Side-chain swaps in a nanobody modelled against a DUF6988 family protein

The target is a DUF6988 family protein from Achromobacter, possibly a single domain of it. The site is mostly helical, with nonpolar and aromatic side chains lying among charged ones. Every structure and binding effect described here comes from computation, and none is an experimental measurement.

Target sequence: MKTAEQWIVRSAEILHGIVAAKSPRTALPGAMFMLAVQYQHGISLLCRNGLYAGAFALLRPLTEAMFRGAWLRYAASDQELRGIADGKKFPDRGRIDRDLLKAKPRYAMLREYLDRIYDDVLHDFSHGGHQQMWSRIQDGIIGEAHQVGNVKNLIHASCTLGYICSVEIATSCSSPAHAQRLQDLFRSLFPKPEDLDRLAEKTVENP

Starting nanobody, the first lead: EVQLVESGGGLVQAGGSLRLSCVASGISSFLYLMAWYRQPPGNERDWVATISRGRTSYADSVKGRFTVSRDNAKNTLYLQMNSLEPEDTATYYCWDIIYEIWGQGTLVTVSS

Predicted structure:
């Protein structure tokens, strides 16, 4: 229904009150996490307007921004951090994942979870009589017709990632009270995975 | 205020079985994306298993012997451990990956 919109508006209010630290060690990860939050907002907006192909296309850049933010916060050396600030390229995904496995193992589990979401989306498009849609997926994420389950999974995953990134911003800025408010808000809006699916169904079809 | 509480640990002979429980309290449901970890004496925490909406994955050292399951009605995560070996001796922790909340741990000792 409106749960994703309530999350976006109310979490943004909480984040607006956070005073950013001035050091590169906090500011650069915060910028990447905020970019991921913006992608999460974009996914919800595009889904609200029936633009599902565009919404799915944002999930990959969302996850990339999130993992780059985590790498900057938890794994990058001071020299690497300064290099990124000076315009050097990020490491590839393999290096980021290896570094995060050591520094913040949570992100290895999140990577596995996200890879399964991508696989589920691709499998859903391959069932029964969908060969033309499958060929179009090779060039883009979504064809013209979308399964309601795929949209619900996208909305739920993006809101969960937006929550994680918002808490990363709050904790990196030494704002544990804001992190707790974000957690309380997310739990109040998404108490169970199946409840998110029902609420997203009402939002997509008719309130 | 949200807590994860493990139970079911104890002393068991090699080849035996135990079932660990992890109960979430403080809200209605926490068991969305959960993991089991273990910390052998004198060592770092090692990943054991992950569960997400009924999909599971396992460390190579426990595949075929350990099973994760979830009972949403009881707000409980389970770890069924079969064919236990002395190398499985550790404190076992459940962990909520999304909220980053650890339980207090339950000790499993496997005697030879």
């Amino acid at each position: 229904m409106k749960t994703a919109e309530q999350w976006i508006v109310r979490s943004a209010e909480i984040l607006h009150g956070i005073v950013a630290a001035k050091s590169p060690r906090t500011a650069l990860p915060g910028a990447m996490f905020m970019l991921a939050v913006q992608y999460q907002h974009g996914i919800s907006l595009l889904c609200r307007n029936g633009l599902y192909a565009g919404a799915f296309a944002l999930l990959r850049p969302l996850t990339e921004a999130m993992f780059r933010g985590a790498w900057l916060r938890y794994a990058a050396s001071d020299q690497e951090l300064r290099g990124i600030a000076d315009g050097k390229k990020f490491p590839d995904r393999g290096r980021i994942d290896r570094d995060l496995l050591k520094a913040k193992p949570r992100y290895a589990m999140l990577r596995e979870y996200l890879d399964r979401i991508y696989d589920d989306v691709l499998h859903d498009f391959s069932h029964g009589g969908h060969q033309q849609m499958w060929s179009r997926i090779q060039d883009g994420i979504i064809g013209e017709a979308h399964q309601v389950g795929n949209v619900k999974n996208l909305i739920h995953a993006s809101c969960t990632l937006g929550y994680i990134c918002s808490v990363e911003i709050a904790t990196s800025c030494s704002s544990p009270a804001h992190a707790q408010r974000l957690q309380d808000l997310f739990r109040s809006l998404f108490p169970k995975p199946e409840d998110l699916d029902r609420l997203a169904e009402k939002t997509v079809e008719n309130p | 205020e949200v807590q994860l509480v493990e139970s079911g640990g104890g002393l068991v002979q090699a080849g035996g079985s135990l079932r660990l429980s992890c109960v979430a309290s403080g809200i209605s449901s926490f068991l969305y994306l959960m993991a089991w970890y273990r910390q052998p004496p004198g060592n770092e925490r090692d990943w054991v298993a992950t569960i997400s909406r009924g999909r599971t994955s396992y460390a190579d050292s426990v595949k075929g012997r350990f099973t994760v399951s979830r009972d949403n009605a009881k707000n409980t995560l389970y770890l069924q451990m079969n064919s236990l070996e002395p190398e499985d001796t550790a404190t076992y922790y459940c962990w909520d990956i999304i909220y980053e909340i650890w339980g207090q741990g339950t000790l499993v000792t496997v005697s030879s």

Residues are numbered sequentially along each chain, not by an antibody scheme. At the start, the binder's CDR3 lies against target Arg106, Met109 and Tyr163, CDR1 meets Tyr113 and His156, and CDR2 reaches Glu112 and Arg116. Each swap below names a binder residue.

1. Tyr99Asp replaces a CDR3 ring that rests against target Tyr163, Gln183, Phe186 and Arg187. Computed binding is essentially unchanged, and the lead stands. Aspartate loses Phe186 but hydrogen-bonds to Tyr163 and Gln183 and forms a salt bridge with Arg187, so polar bonds probably compensate for the lost packing.

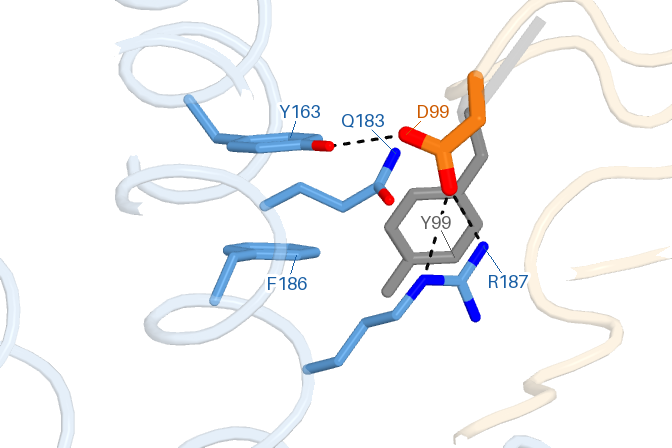
Tyr99Asp, with the old side chain gray, the new one orange, and target Tyr163, Gln183, Phe186 and Arg187 blue. Only one of the repeated predictions is pictured each time, with dashes for its possible hydrogen bonds; some don't hold up in repeat predictions, and the text doesn't count them.

2. Tyr99Trp puts a larger ring in the same place. Predicted affinity decreases sharply. The variant cannot be placed reliably on the target; the indole may be too bulky for the space tyrosine occupies.

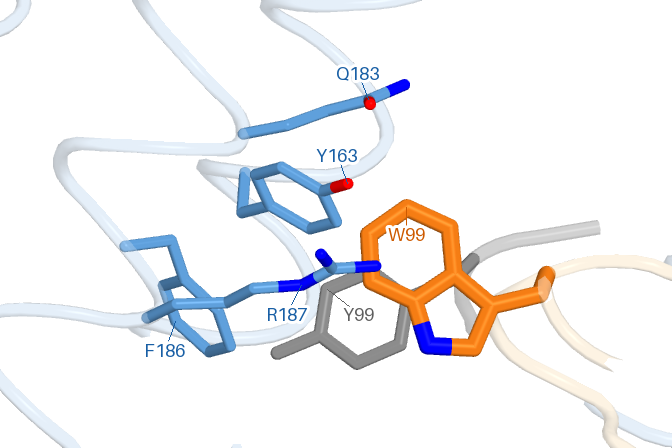
Tyr99Trp with target Tyr163, Gln183, Phe186 and Arg187.

3. Ile97Val shortens a CDR3 residue that touches target Met109 and Leu110 and hydrogen-bonds through its backbone to Arg106. The variant is predicted to bind more tightly and becomes the current lead. Valine keeps the same contacts, which therefore do not explain the gain, though the smaller side chain may fit more easily.

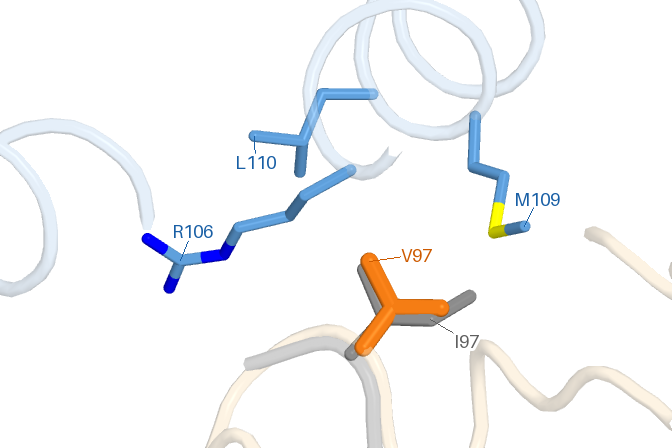
Ile97Val with target Arg106, Met109 and Leu110.

4. Ile98Gln alters the next CDR3 residue, which lies against target Thr160 and Tyr163 and also bonds to Arg106 through its backbone. This variant scores far below the current lead, and its placement is uncertain. A polar amide is probably a poor substitute for hydrocarbon on this patch.

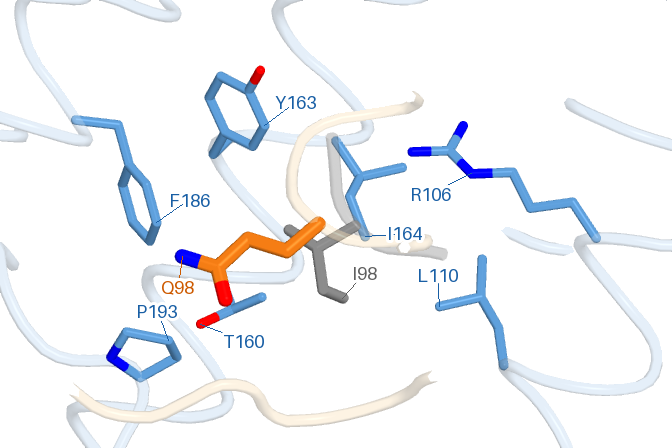
Ile98Gln laid onto the earlier pose, with target residues including Thr160, Tyr163 and Ile164.

5. Ser52Gly removes a CDR2 side chain that only grazes target Tyr113. Predicted affinity holds level, and the lead is retained. Glycine makes no lasting contact, suggesting that the serine contributes little.

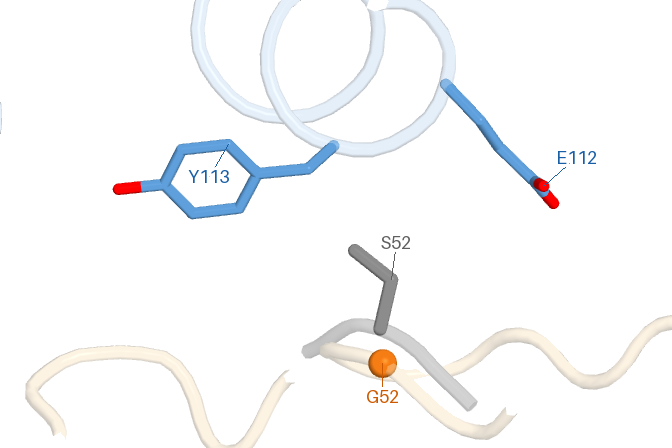
Ser52Gly with target Glu112 and Tyr113.

6. Tyr99His places a smaller, more polar ring where tyrosine meets target Tyr163, Gln183, Phe186 and Arg187. Computed binding goes down. Histidine keeps Tyr163 and Arg187 but loses the others, apparently without the compensating bonds that aspartate makes.

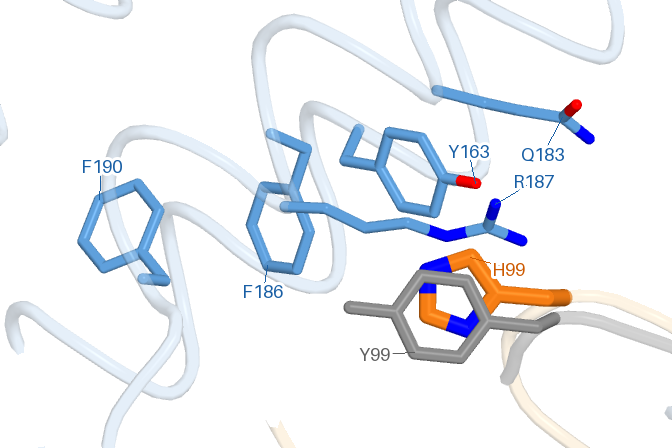
Tyr99His with target Tyr163, Gln183, Phe186, Arg187 and Phe190.

7. Ile98Asp introduces a charge where isoleucine covers target Thr160 and Tyr163. The variant is predicted to bind far more weakly, with no dependable binding arrangement. As with glutamine, the likely cost is losing nonpolar contact and burying a group that prefers water.

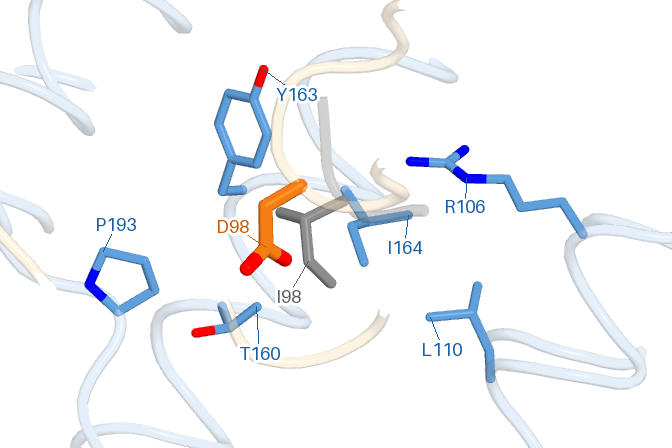
Ile98Asp laid onto the earlier pose, with target residues including Leu110, Thr160 and Tyr163.

8. Tyr99Ala cuts the ring between target Tyr163 and Arg187 back to a methyl group. Computed binding goes down steeply, and the complex is no longer modelled with confidence. Alanine presumably supplies neither a ring's surface nor aspartate's polar bonds.

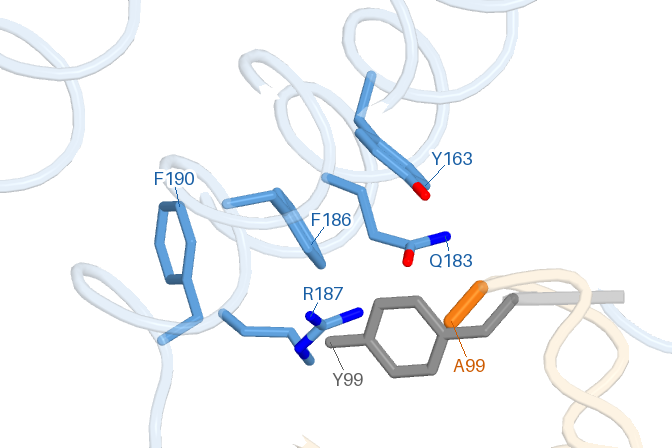
Tyr99Ala with target Tyr163, Gln183, Phe186, Arg187 and Phe190.

9. Leu31Val/Ser57His changes a CDR1 leucine that brushes target Pro193 and a CDR2 serine that hydrogen-bonds to Glu112. The pair scores below the current lead. Val31 has no persistent contact, while His57 keeps the bond and leans against Glu112. The binder also shifts, bringing its Leu33 onto target Met109, and the loss cannot be assigned to either swap.

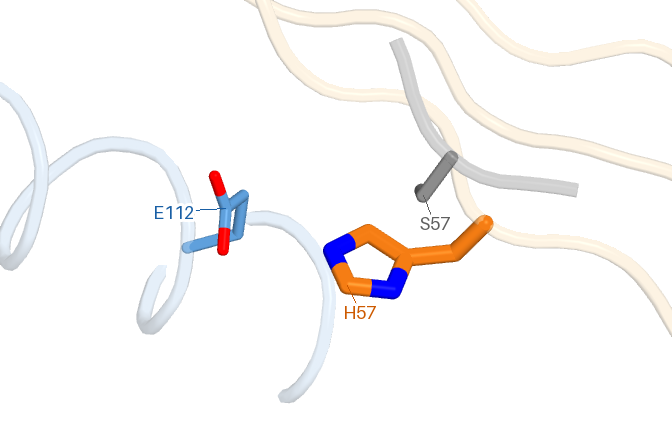
Ser57His with target Glu112.

10. Ser52Ala removes the hydroxyl from the serine at the edge of target Tyr113. Computed binding hardly moves, so the lead stays. Like glycine, alanine makes no regular contact, which again suggests that the hydroxyl is dispensable.

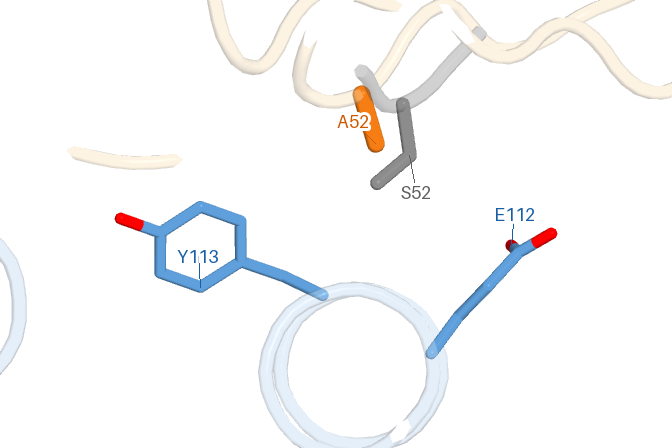
Ser52Ala with target Glu112 and Tyr113.

11. Arg55Tyr replaces a CDR2 arginine that forms a salt bridge with target Asp120 in the starting design and, in the current lead, lies against the like-charged Arg116. Predicted affinity increases, and the swap is carried forward. Tyrosine still contacts Arg116, probably with less repulsion, since a neutral aromatic ring suits a positive neighbour.

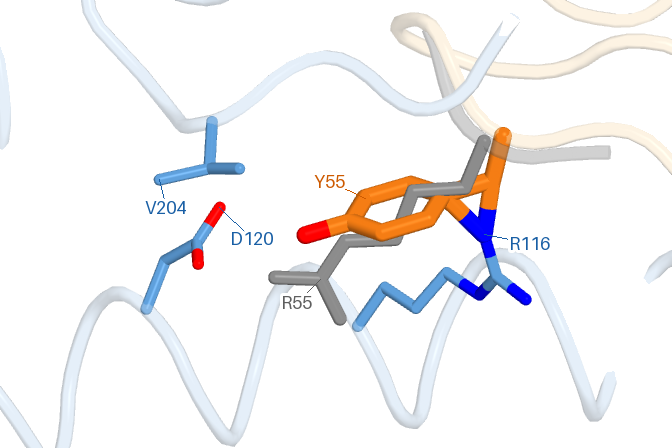
Arg55Tyr with target Arg116, Asp120 and Val204.

12. Phe30Tyr/Ser52Arg alters a CDR1 ring touching target Arg187 and the serine beside Tyr113. The variant is predicted to bind more weakly. Tyr30 lies against Lys192 and Pro193 instead, and Arg52 reaches Tyr113 and Arg116. Repulsion from Arg116 is a plausible cause, but neither swap is tested alone.

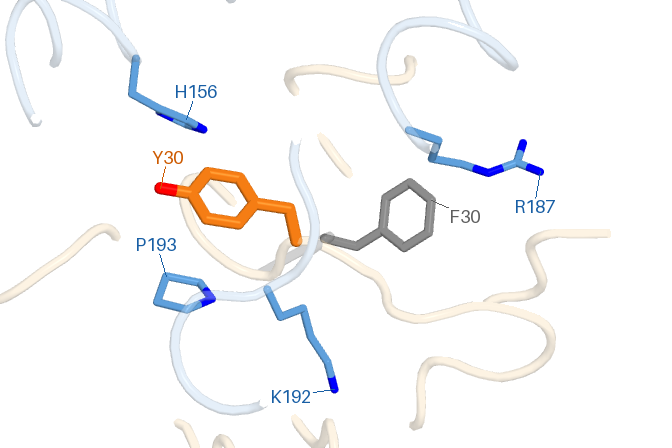
Phe30Tyr with target His156, Arg187, Lys192 and Pro193.

13. Gly54Thr/Tyr55Arg changes a CDR2 glycine with no stable target contact and the tyrosine resting on target Arg116. Predicted affinity decreases. Thr54 finds no partner, while Arg55 again sets a positive charge beside Arg116, probably undoing the benefit seen in variant 11.

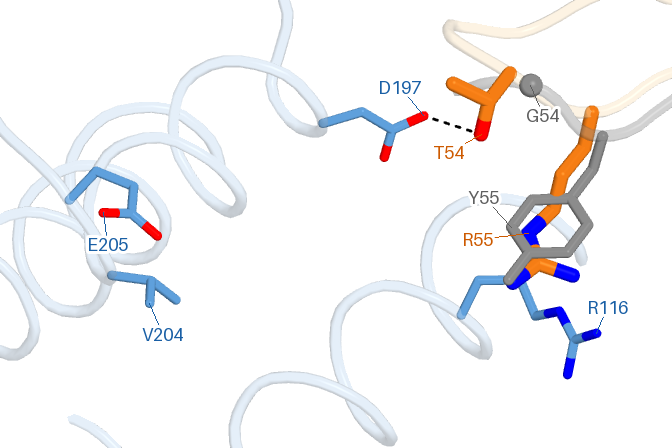
Gly54Thr/Tyr55Arg with target Arg116, Asp197, Val204 and Glu205.

14. Gly54Thr alone replaces that same unengaged glycine. It scores level with the current lead and is not kept. Threonine stays clear of the target, although binder Tyr55 gains contact with target Tyr113. This points to the arginine as the source of the loss in variant 13.

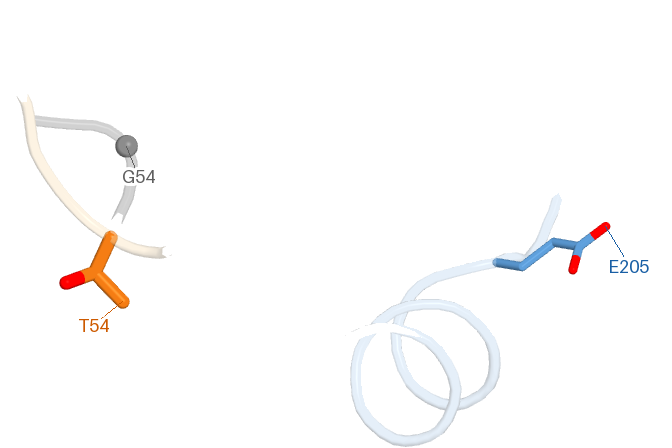
Gly54Thr with target Glu205.

15. Ser57Arg/Tyr99Phe changes the CDR2 serine, now only in slight contact with target Glu112, and the CDR3 ring against Tyr163, Gln183, Phe186 and Arg187. Computed binding goes up, making this the current lead. Arg57 forms a salt bridge with Glu112, and Phe99 keeps the tyrosine's contacts. Elsewhere, binder Tyr55 gains a hydrogen bond to the backbone of target Tyr113, while binder Tyr32 loses target Leu196. The salt bridge may well help, but the two swaps cannot be credited separately.

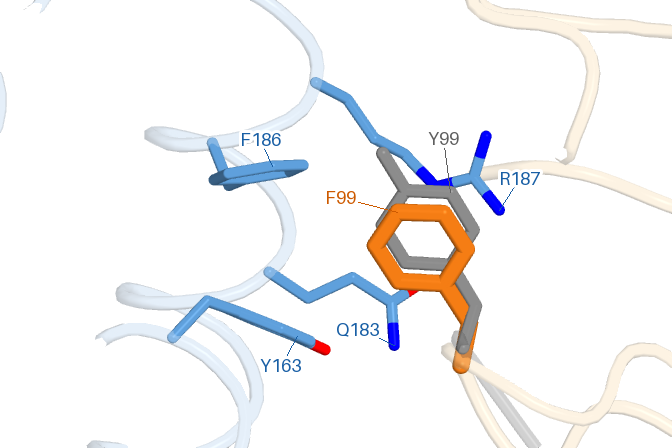
Tyr99Phe with target Tyr163, Gln183, Phe186 and Arg187.

16. Ser29Leu enlarges a CDR1 residue that skims target Arg187, Pro191 and Lys192. The variant scores below the current lead. Leucine makes no sustained contact; binder Ser28 gains Lys192, but binder Tyr55 loses its bond to the target backbone. The added bulk may subtly change how the nanobody sits.

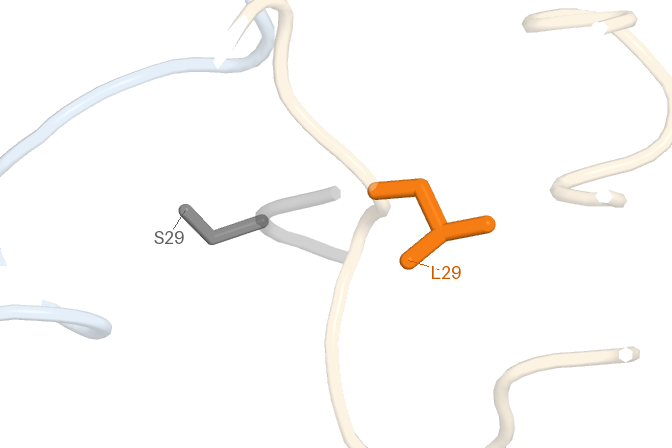
Ser29Leu, with the old binder laid onto the new pose and no target residue near enough to draw.

17. Ser28Gly removes a CDR1 side chain in marginal contact with target Lys192. Predicted affinity is about the same, and the lead remains. Glycine's backbone hydrogen-bonds to Arg187, with no evident net benefit.

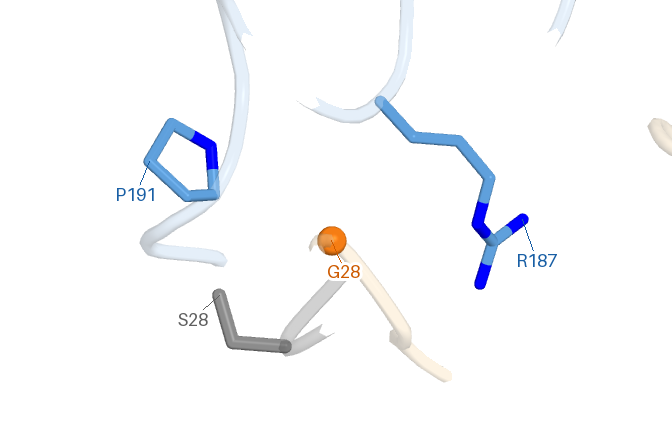
Ser28Gly with target Arg187 and Pro191.

The best design is variant 15, which carries Arg55Tyr/Ser57Arg/Ile97Val/Tyr99Phe. It is predicted to bind far more tightly than the starting nanobody, and its interface is modelled with confidence.

Final sequence: EVQLVESGGGLVQAGGSLRLSCVASGISSFLYLMAWYRQPPGNERDWVATISRGYTRYADSVKGRFTVSRDNAKNTLYLQMNSLEPEDTATYYCWDVIFEIWGQGTLVTVSS

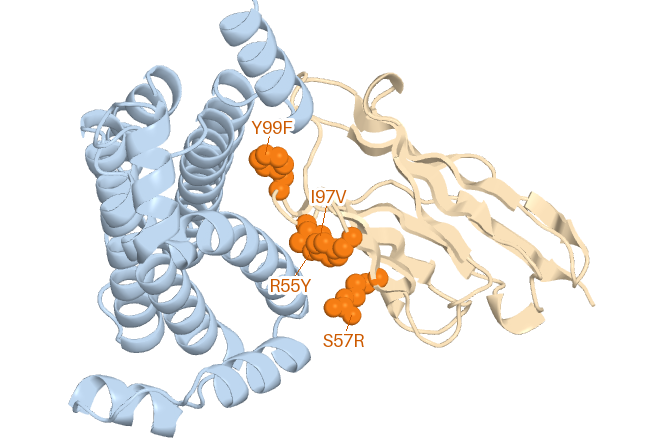
The final complex, with the target pale blue, the binder pale orange, and side chains that differ from the start as orange spheres.

The predictions favor an interface centred on CDR3. Binder position 97 does better with valine than isoleucine against target Met109 and Leu110, and position 98 needs a nonpolar side chain, here isoleucine, against Thr160, Tyr163 and Ile164. Position 99 suits phenylalanine or tyrosine, with aspartate a tolerated alternative. Around these, binder Leu33, Ala35, Tyr37, Trp47 and Trp95 surround target Met109, binder Glu100 pairs with Lys104 and Arg106, and binder Tyr32 bonds to His156, though none of these residues is varied.

In CDR2, the predictions favor a neutral ring at position 55 beside target Arg116, and arginine at 57 facing Glu112, the latter tested only together with Phe99. Binder positions 28, 52 and 54 tolerate the small residues tried. The changes to avoid are polar side chains at 98, tryptophan, histidine or alanine at 99, leucine at 29, and positive charge next to target Arg116.